The target was a DUF2250 domain-containing protein from an unclassified member of the Acidobacteriota, possibly a single domain of it.

Target sequence: MAGRTDADASLKHDLRRGEIIWVLKQDYPHLVTFRHLQLALRDRNIPVARRDLESYLSYLEEGGYIRCESHYDDQEAQNRILAAALTAKGLLLLDKKLTDPGVRF

The site spanned a helical face, a neighbouring strand and a loop rich in acidic and polar residues. The binder was an antibody Fv.

Starting design: VH: QVQLVQSGAEVKKPGSSVKVSCKASGYTFDKHAISWVRQAPGQGLEWIGGIGVNRGIINYNAKFQGRVTITVDKSTTTAYMELSSLRSEDTAVYFCARGLGRSTASALQVWGQGTTVTVSS VL: DIQMTQSPSSLSASVGDRVTITCKASQSIGSALAWYQQKPGKAPKFLIYAASNRASGVPDRFSGSGSGTDFTLTISSLQPEDFATYFCQQYDEDPVTFGQGTKLEIK

In silico complex, binder last:
């Protein structure tokens, strides 16, 4: 059932990841706090719940487009993302010198 | 306790292959990348490559491209590094290490104990 | 690839001394810089990440600073257990690369 609903949901998340890259570009190569990023997205009419923003950032981090600063604990084995910065590889996405199916502008 | 436990020492002949394992425990395996780093006797540290465990995104140091294969088995929380066409200059201690997050471009927070690979005729 | 150059290659110091080790990147890496301590026969020990953040359990006498291309590790009052080799590492881009190391020896 690869209908319009699945494609629309995928497009929404892809576009949000692109918005995150654009926001981080403004402060490249410096860190932007998680809270600042939430506020910047809200100001762009993208009110994203904490869990969704963490998911988007995790996707981008795994691709190497951003670098995250996280609180981590060996006992918990779970990182909480505190801030993110765009990487040089992330700039190549924005400049369309790289593509990722999960990131749209 | 976050722990990476590596397989034992290997003695190999030139032209053969070696496969080193790295068993991870104490954390959610797919939330962190695993990297492989080697250290020749009396030398510095050299990154071989790494894998973002969740998406399976592999990045190799170009120096090793074509000779190295990095894999993971999520069911056993084990990473593997196989280096082929061994030469004497591949004699080194091989470490696995866990990154801070899911990217292979990462500081390396937790290290395995190292696996000595000796390549000699 | 980003080259990481440490200075000095080796250093002799006494317990109680302040020690400074520098690390220079061949291009800007922002703050994506880690420091490691390694003793003979052991795996490296994670000390500092993001140029200045101490890893869990690392004593206050270790501090890191810098951004861009120039980075410094400082040990404010050297202890007997601090004699080791120290490596910097950039993680701004793949391949991540290490400095050649600085061997800190007892005078």
């Amino acid at each position: 059932m690869a209908g319009r609903t699945d494609a629309d949901a995928s497009l929404k998340h892809d576009l949000r990841r692109g918005e995150i890259i654009w926001v981080l570009k403004q402060d490249y190569p410096h860190l932007v706090t998680f809270r600042h990023l939430q506020l910047a997205l809200r100001d762009r009419n993208i009110p994203v719940a904490r869990r969704d923003l963490e998911s988007y950032l995790s996707y981008l981090e795994e691709g190497g487009y951003i670098r995250c600063e996280s609180h981590y604990d060996d006992q918990e084995a779970q990182n909480r993302i505190l801030a993110a910065a765009l990487t040089a590889k992330g700039l190549l996405l924005l400049d369309k010198k790289l593509t990722d199916p999960g990131v749209r502008f | 306790q976050v722990q990476l436990v590596q397989s034992g020492a290997e003695v190999k002949k030139p032209g053969s292959s070696v496969k080193v394992s790295c068993k991870a425990s104490g954390y959610t395996f797919d939330k962190h990348a695993i990297s492989w780093v080697r250290q020749a006797p009396g030398q510095g540290l050299e990154w071989i490559g790494g894998i973002g465990v969740n998406r399976g995104i592999i990045n190799y140091n170009a120096k090793f491209q074509g000779r190295v294969t990095i894999t993971v088995d999520k069911s056993t929380t084990t990473a593997y590094m196989e280096l082929s066409s061994l030469r004497s200059e591949d004699t080194a201690v091989y470490f696995c290490a866990r990154g801070l997050g899911r990217s292979t471009a990462s500081a390396l927070q937790v290290w395995g104990q190292g696996t000595t690979v000796t390549v000699s005729s | 690839d980003i080259q990481m150059t440490q200075s000095p290659s080796s250093l002799s110091a006494s317990v109680g001394d302040r020690v400074t080790i520098t690390c220079k990147a061949s291009q800007s890496i922002g703050s994506a810089l880690a420091w490691y301590q390694q003793k003979p026969g052991k795996a490296p020990k994670f000390l500092i990440y993001a140029a200045s953040n101490r890893a869990s359990g690392v004593p206050d006498r270790f501090s890191g600073s810098g951004s861009g291309t120039d980075f410094t590790l400082t040990i404010s009052s050297l202890q007997p257990e601090d004699f080791a080799t120290y490596f910097c590492q950039q993680y701004d881009e793949d391949p991540v690369t290490f400095g050649q190391g600085t061997k800190l020896e007892i005078k």

Binder residues carry H: or L: for the heavy or light chain, target residues have no prefix, and numbering is sequential along each chain. All structures and outcomes here were computed, and none was tested experimentally.

At the start, H:Asn54, H:Arg55 and H:Ile57 of CDR-H2 gathered around the helix residue Glu62. From CDR-H3, H:Arg102 lay against Ser58 and Glu62. The light chain met the strand, where L:Asp92 formed a salt bridge with Arg67.

The first mutant, L:N53K, had stronger predicted binding. In CDR-L2, L:Asn53 had made a hydrogen bond to Glu69, and the lysine replaced it with a salt bridge. A positive charge probably suited this carboxylate better than a neutral amide did. The swap was kept.

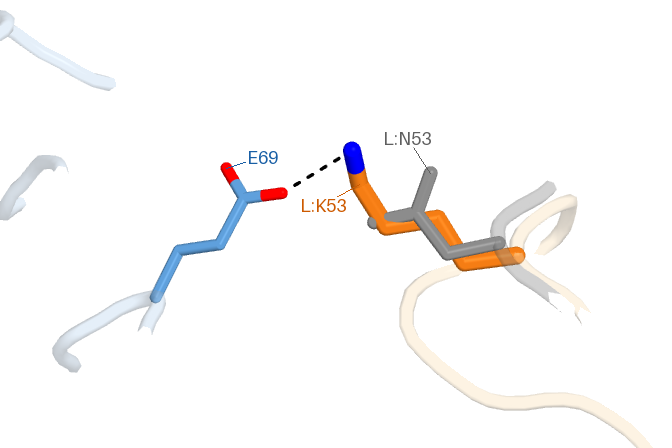
L:N53K beside Glu69, with the old side chain in gray, the new one in orange and the target in blue. Here and below, any dashes link polar atoms that lie close in one sampled model; only those that persist from model to model count as bonds in the text.

Adding H:L100R + L:A32Y strengthened predicted binding again. In CDR-H3, H:Leu100 had rested on Tyr72, whereas the arginine only grazed Ser70. In CDR-L1, the tyrosine lay against Arg67 as the alanine had, though a ring offers an arginine a much broader surface. The pose shifted: H:Arg102 gained a hydrogen bond to Ser58 and the L:Tyr91 backbone gained one to Arg67, while H:Ser103 eased off Glu61 and L:Tyr49 left Tyr72. Neither swap could be credited alone, and both were carried forward.

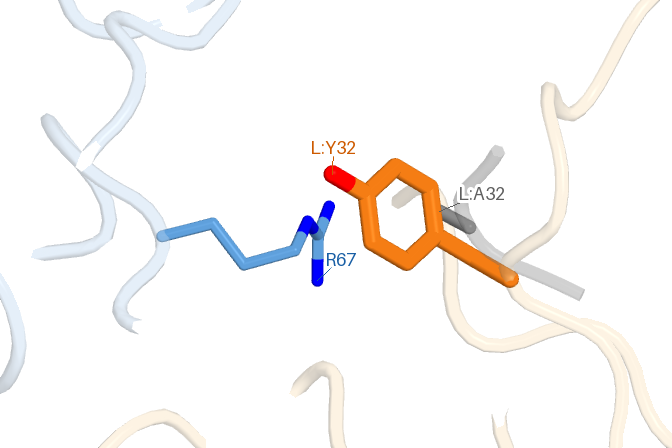
L:A32Y next to the target's Arg67.

H:G56N left predicted binding essentially unchanged. This CDR-H2 glycine had no steady contact with the target, and the asparagine merely brushed Glu62, apparently adding little. The glycine stayed.

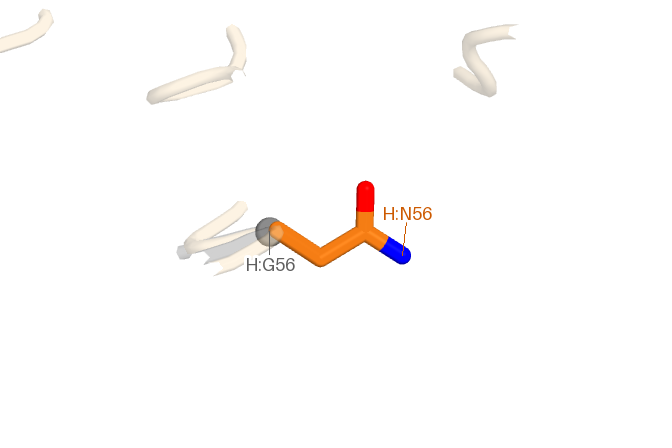
H:G56N, with no target residue near enough to be drawn.

With H:T28Y + H:R55Y, predicted binding became much stronger. H:Thr28 in CDR-H1 had made no lasting contact, but the tyrosine lay along Gln75, Glu76 and Ala77 in the target's loop. H:Arg55 had hydrogen-bonded to Tyr59 and formed a salt bridge with Asp100. Its replacement gave up those bonds, stayed against Tyr59 and Glu62, and bonded to Glu62 through its backbone.

The pose moved too, bringing H:Val2 and H:Tyr27 against Asp74 and letting H:Lys31 bond to the backbone of Asp73. A wider hold on the loop plausibly explained the gain, although the swaps were not tested separately. This mutant became the best design so far.

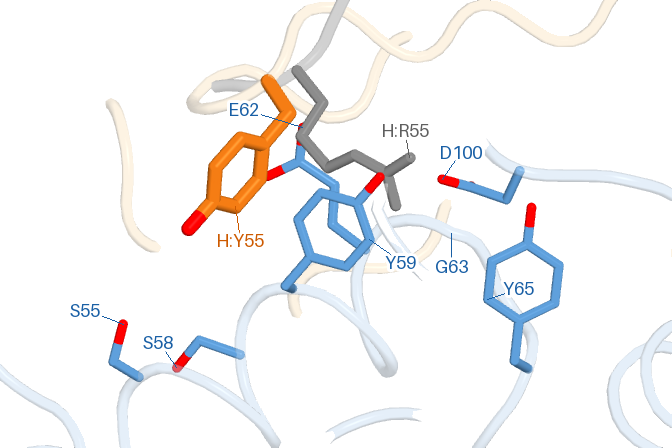
H:R55Y among target residues including Tyr59, Glu62 and Asp100.

H:N59Q made no real difference to predicted binding. Both amides in this CDR-H2 position only skimmed Lys89, so the extra length found no new partner. H:Lys31 lost its contact with Gln78 at no evident cost, and the swap was not adopted.

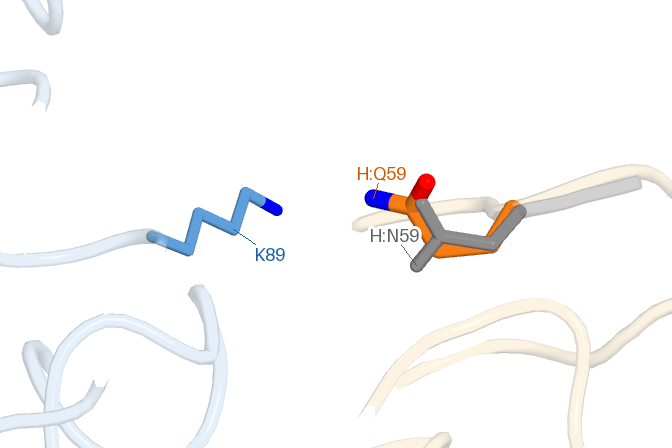
H:N59Q near the target's Lys89.

Predicted binding was much weaker for H:G56N + H:R102Y. In the best design so far, the H:Gly56 backbone had come to hydrogen-bond with Glu62, and the asparagine kept only a faint contact, so its earlier harmlessness might no longer have applied. H:Arg102 had stretched across Ser58, Glu61 and Glu62, bonding to Ser58 and, through its backbone, to Glu61. The tyrosine covered the same residues and Ile81 but bonded to Glu54 instead.

CDR-H2 gained hydrogen bonds to Ser55 and Ser58, while CDR-H1 lost contacts with Asp73, Asp74 and Gln75. New bonds on the helix apparently could not repay losses on the loop, and both swaps were dropped.

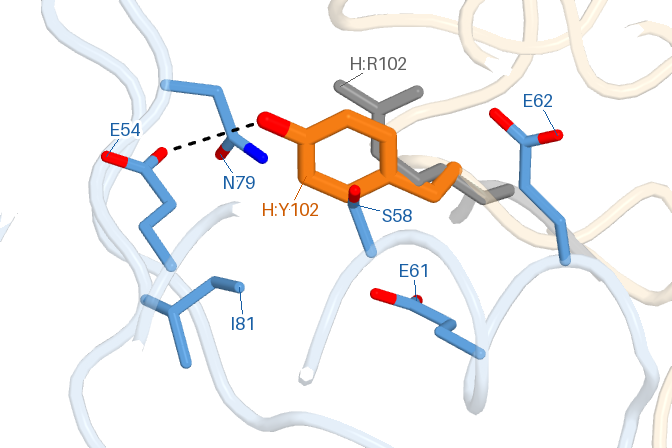
H:R102Y with Glu54, Ser58, Glu61, Glu62, Asn79 and Ile81.

H:R98D + H:S103F, both in CDR-H3, also weakened predicted binding greatly and was discarded. H:Arg98 had formed a salt bridge with Asp74, and H:Ser103 had sat lightly by Glu61, Glu62 and Gly64. The mutant could not be placed reliably on the target, so only the old contacts offered clues. Aspartate may have repelled Asp74, and phenylalanine may have been too large for the serine's space.

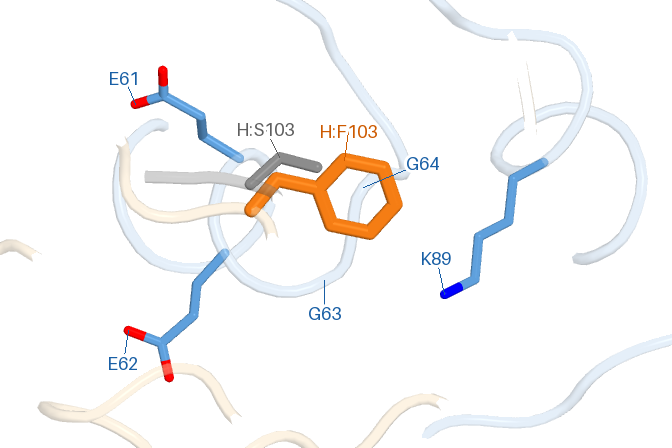
H:S103F with Glu61, Glu62, Gly63, Gly64 and Lys89.

For H:G52P + H:R102L, the prediction was far weaker binding, with no trustworthy pose. H:Gly52 had lain just within reach of Glu62, and proline's restricted backbone could have distorted CDR-H2 there. Leucine, meanwhile, could supply neither the hydrogen bond from H:Arg102 to Ser58 nor a positive charge beside the glutamates. Either swap might have been responsible, and neither was kept.

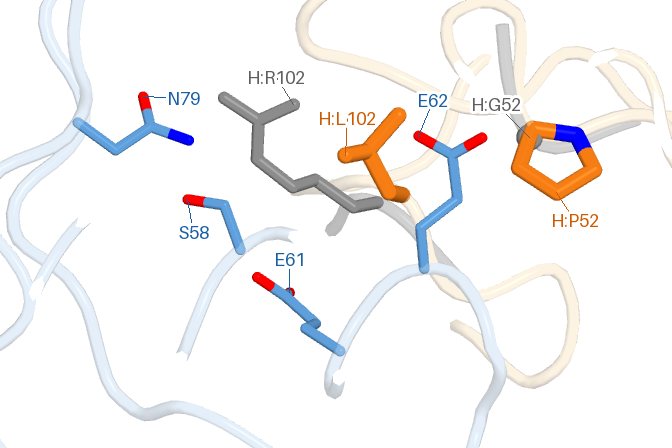
H:G52P + H:R102L laid onto the earlier design's pose, with Ser58, Glu61, Glu62 and Asn79.

The mutant H:Y55N + L:Y32W was predicted to bind much more weakly and was set aside. H:Tyr55 had covered Tyr59 and Glu62, and L:Tyr32 had leaned on Arg67. Asparagine offered less surface, and tryptophan may have fitted poorly, but the modelled complex was too uncertain to show either effect.

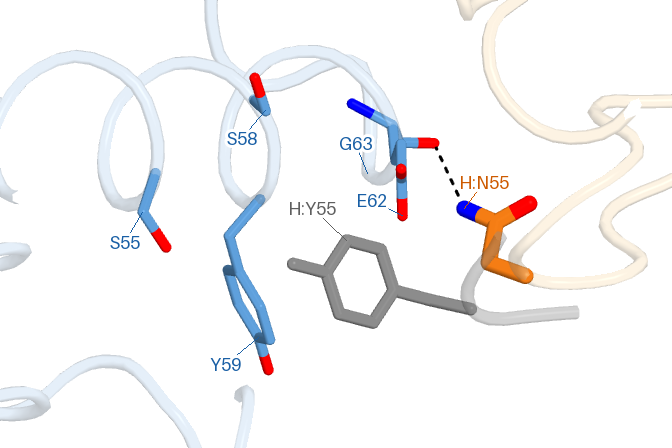
H:Y55N with Ser55, Ser58, Tyr59, Glu62 and Gly63.

H:Y55D alone made predicted binding much weaker, again without a dependable pose. It removed the ring from Tyr59 and Glu62 and would have put a negative charge near the glutamate. Arginine and tyrosine had both been long enough to lie across these residues, whereas asparagine and aspartate are short. Lost surface was therefore a plausible common cause, with repulsion an added burden for aspartate. The tyrosine was retained.

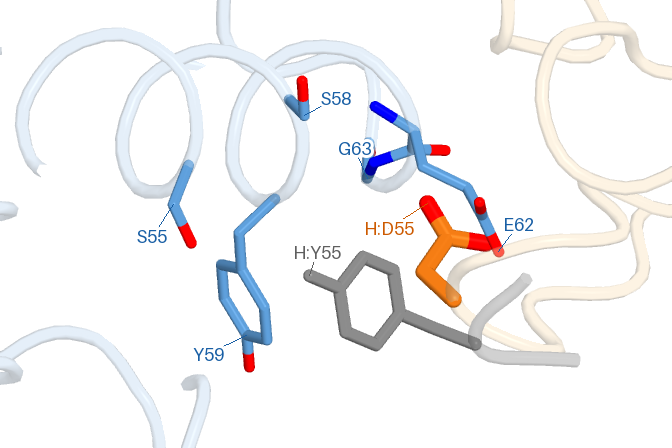
H:Y55D laid onto the earlier design's pose, with Ser55, Ser58, Tyr59, Glu62 and Gly63.

H:Y28W + H:R102Y gave weaker predicted binding. Where H:Tyr28 had lain along Gln75 to Ala77, tryptophan hardly reached Gln78. H:Tyr102 kept the backbone bond to Glu61 and touched Gln78 and Ile81, but lost the hydrogen bond to Ser58 and the contact with Glu62. In the shifted pose, CDR-H2 gained bonds to Ser55 and Ser58 while the heavy chain lost contacts with Asp73 and Asp74. Both mutants containing H:R102Y showed this exchange, suggesting that the ring drew the binder away from that part of the loop. The pair was not kept.

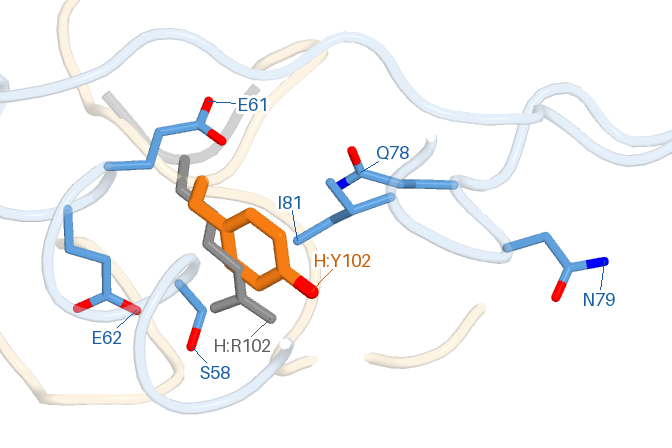
H:R102Y with Ser58, Glu61, Glu62, Gln78, Asn79 and Ile81.

Much weaker predicted binding followed H:R100W + L:Y32S, which was also rejected. In the best design so far, H:Arg100 had settled against Tyr72, and L:Tyr32 lay on Arg67. No reliable pose emerged for the mutant. Tryptophan may have been too bulky beside Tyr72, or serine too small to cover Arg67.

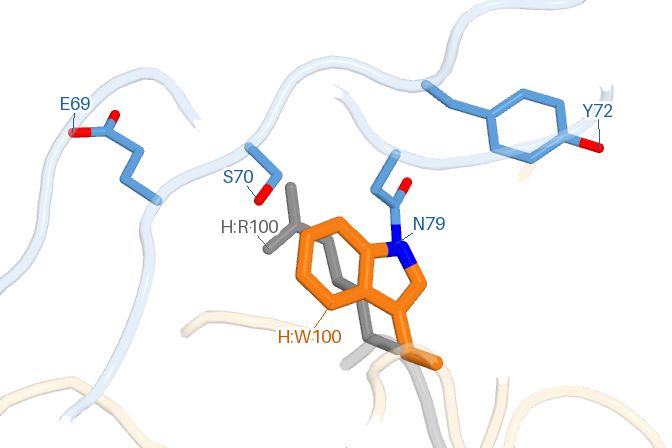
H:R100W with Glu69, Ser70, Tyr72 and Asn79.

H:G52E + L:Y32L likewise left predicted binding far weaker and the pose unresolved. Replacing H:Gly52 with glutamate would have added bulk and negative charge close to Glu62, while leucine removed the aromatic face beside Arg67. Every replacement of L:Tyr32 had fared badly, but always alongside another swap, so its own share remained uncertain. Neither change was taken forward.

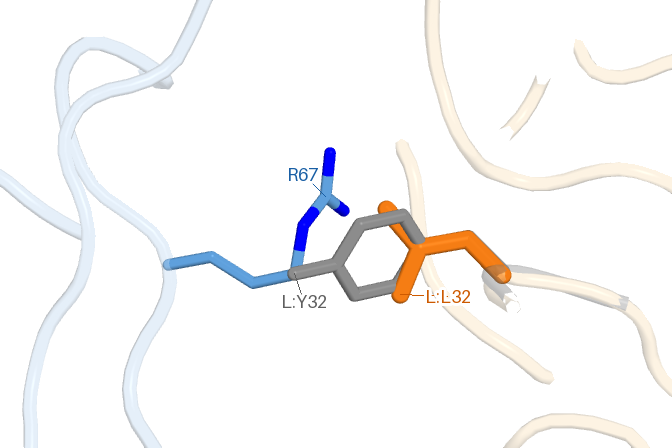
L:Y32L laid onto the earlier design's pose, beside Arg67.

With H:R98K, predicted binding was weaker. Lysine preserved the charge but did not reproduce the salt bridge to Asp74, or make any steady contact. H:Val2 and H:Tyr27 also came off Asp74, and H:Tyr28 off Gln75. Arginine's longer reach and broad guanidinium group probably helped hold the loop against these neighbours, so charge alone seemed insufficient. The arginine stayed.

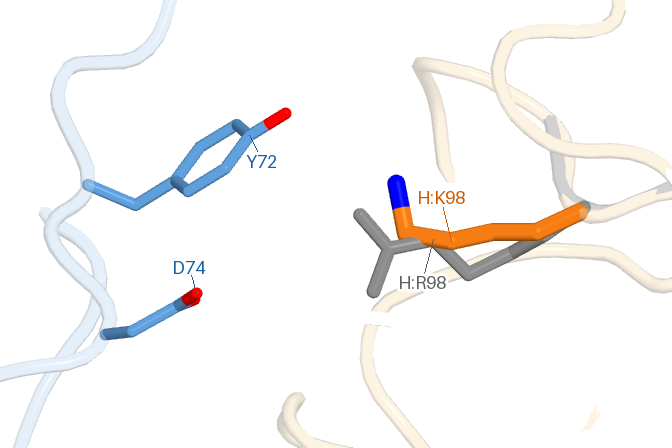
H:R98K with Tyr72 and Asp74.

The CDR-H3 mutant H:G101Y + H:S103T had much weaker predicted binding. H:Gly101 had brushed Glu61 and Tyr72, and the far larger tyrosine did no more than brush Glu61 and Cys68. Threonine pressed more closely on Glu62 than serine had, but H:Arg102, between the swaps, lost its backbone bond to Glu61. These modest changes did not fully explain so large a drop, though the CDR may have needed glycine's flexibility. Both swaps were dropped.

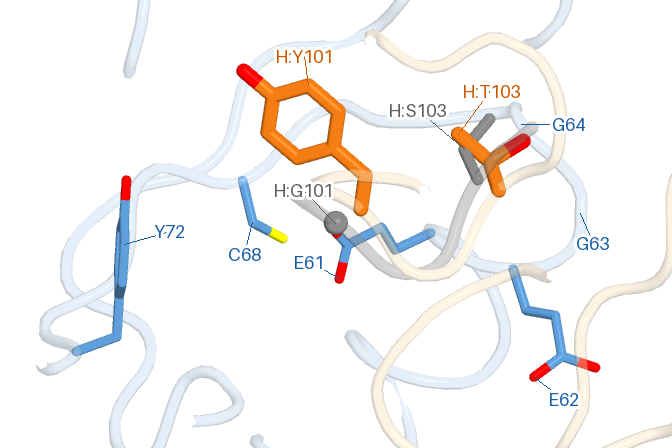
H:G101Y + H:S103T among target residues including Glu61, Glu62, Cys68 and Tyr72.

H:N54R + H:R102K weakened predicted binding. H:Arg54 simply kept the backbone bond that asparagine had made to Glu62. H:Lys102 retained the hydrogen bond to Ser58 and exchanged the backbone bond to Glu61 for a salt bridge. Nearby, H:Tyr55 gained contact with Ser58 and H:Ile57 with Gly63. However, H:Tyr28 left Gln75, and H:Lys31 lost its bonds to the backbones of Asp73 and Glu76. Losses at the loop again seemed to outweigh gains around the helix, and the mutant was not adopted.

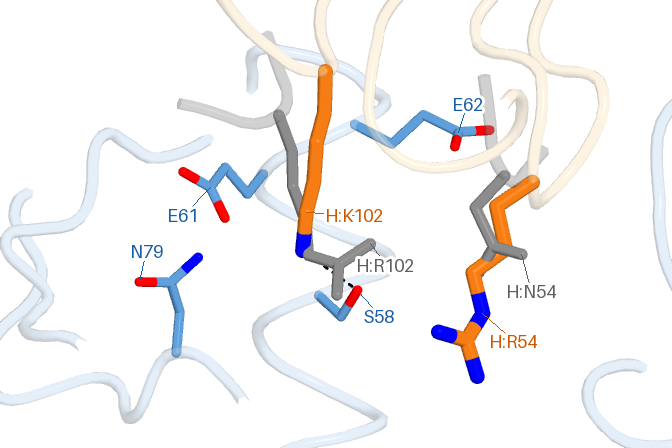
H:N54R + H:R102K with Ser58, Glu61, Glu62 and Asn79.

The best design overall carried H:T28Y + H:R55Y + H:L100R + L:A32Y + L:N53K. Its predicted binding was much stronger than that of the starting design, and its interface was modelled with confidence.

Final design: VH: QVQLVQSGAEVKKPGSSVKVSCKASGYYFDKHAISWVRQAPGQGLEWIGGIGVNYGIINYNAKFQGRVTITVDKSTTTAYMELSSLRSEDTAVYFCARGRGRSTASALQVWGQGTTVTVSS VL: DIQMTQSPSSLSASVGDRVTITCKASQSIGSYLAWYQQKPGKAPKFLIYAASKRASGVPDRFSGSGSGTDFTLTISSLQPEDFATYFCQQYDEDPVTFGQGTKLEIK

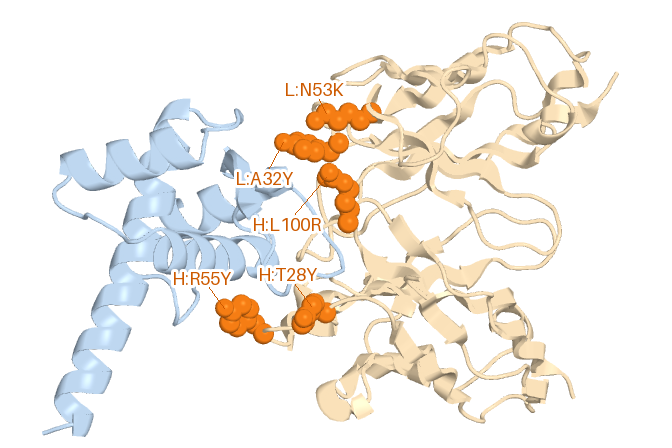
The final complex, with the target in pale blue, the binder in pale orange and the side chains that differ from the start as orange spheres.

The predictions favored a binder that held the target's loop, helix and strand together. At the acidic loop, that meant arginine at H:98 for Asp74, tyrosine at H:28 along Gln75 to Ala77, H:Lys31 bonding to the target backbone, and H:Arg100 against Tyr72. At the helix, it meant the backbone of H:54 to H:56 bonding to Glu62, tyrosine at H:55 against Tyr59, and arginine at H:102 across Ser58, Glu61 and Glu62. At the strand, it meant complementary charges, L:Lys53 for Glu69 and L:Asp92 for Arg67, with L:Tyr32 resting on that arginine. Single swaps supported the choices at L:53, H:55 and H:98, while the rest were inferred from paired swaps or contacts alone.

The predictions went against mutants that put acidic side chains near Glu62 or Asp74, shortened H:55, replaced H:Arg102, or enlarged the small residues at H:52, H:101 and H:103. Even lysine did not stand in for arginine at H:98, and extra contacts on the helix were not favored when they came with a looser hold on the loop.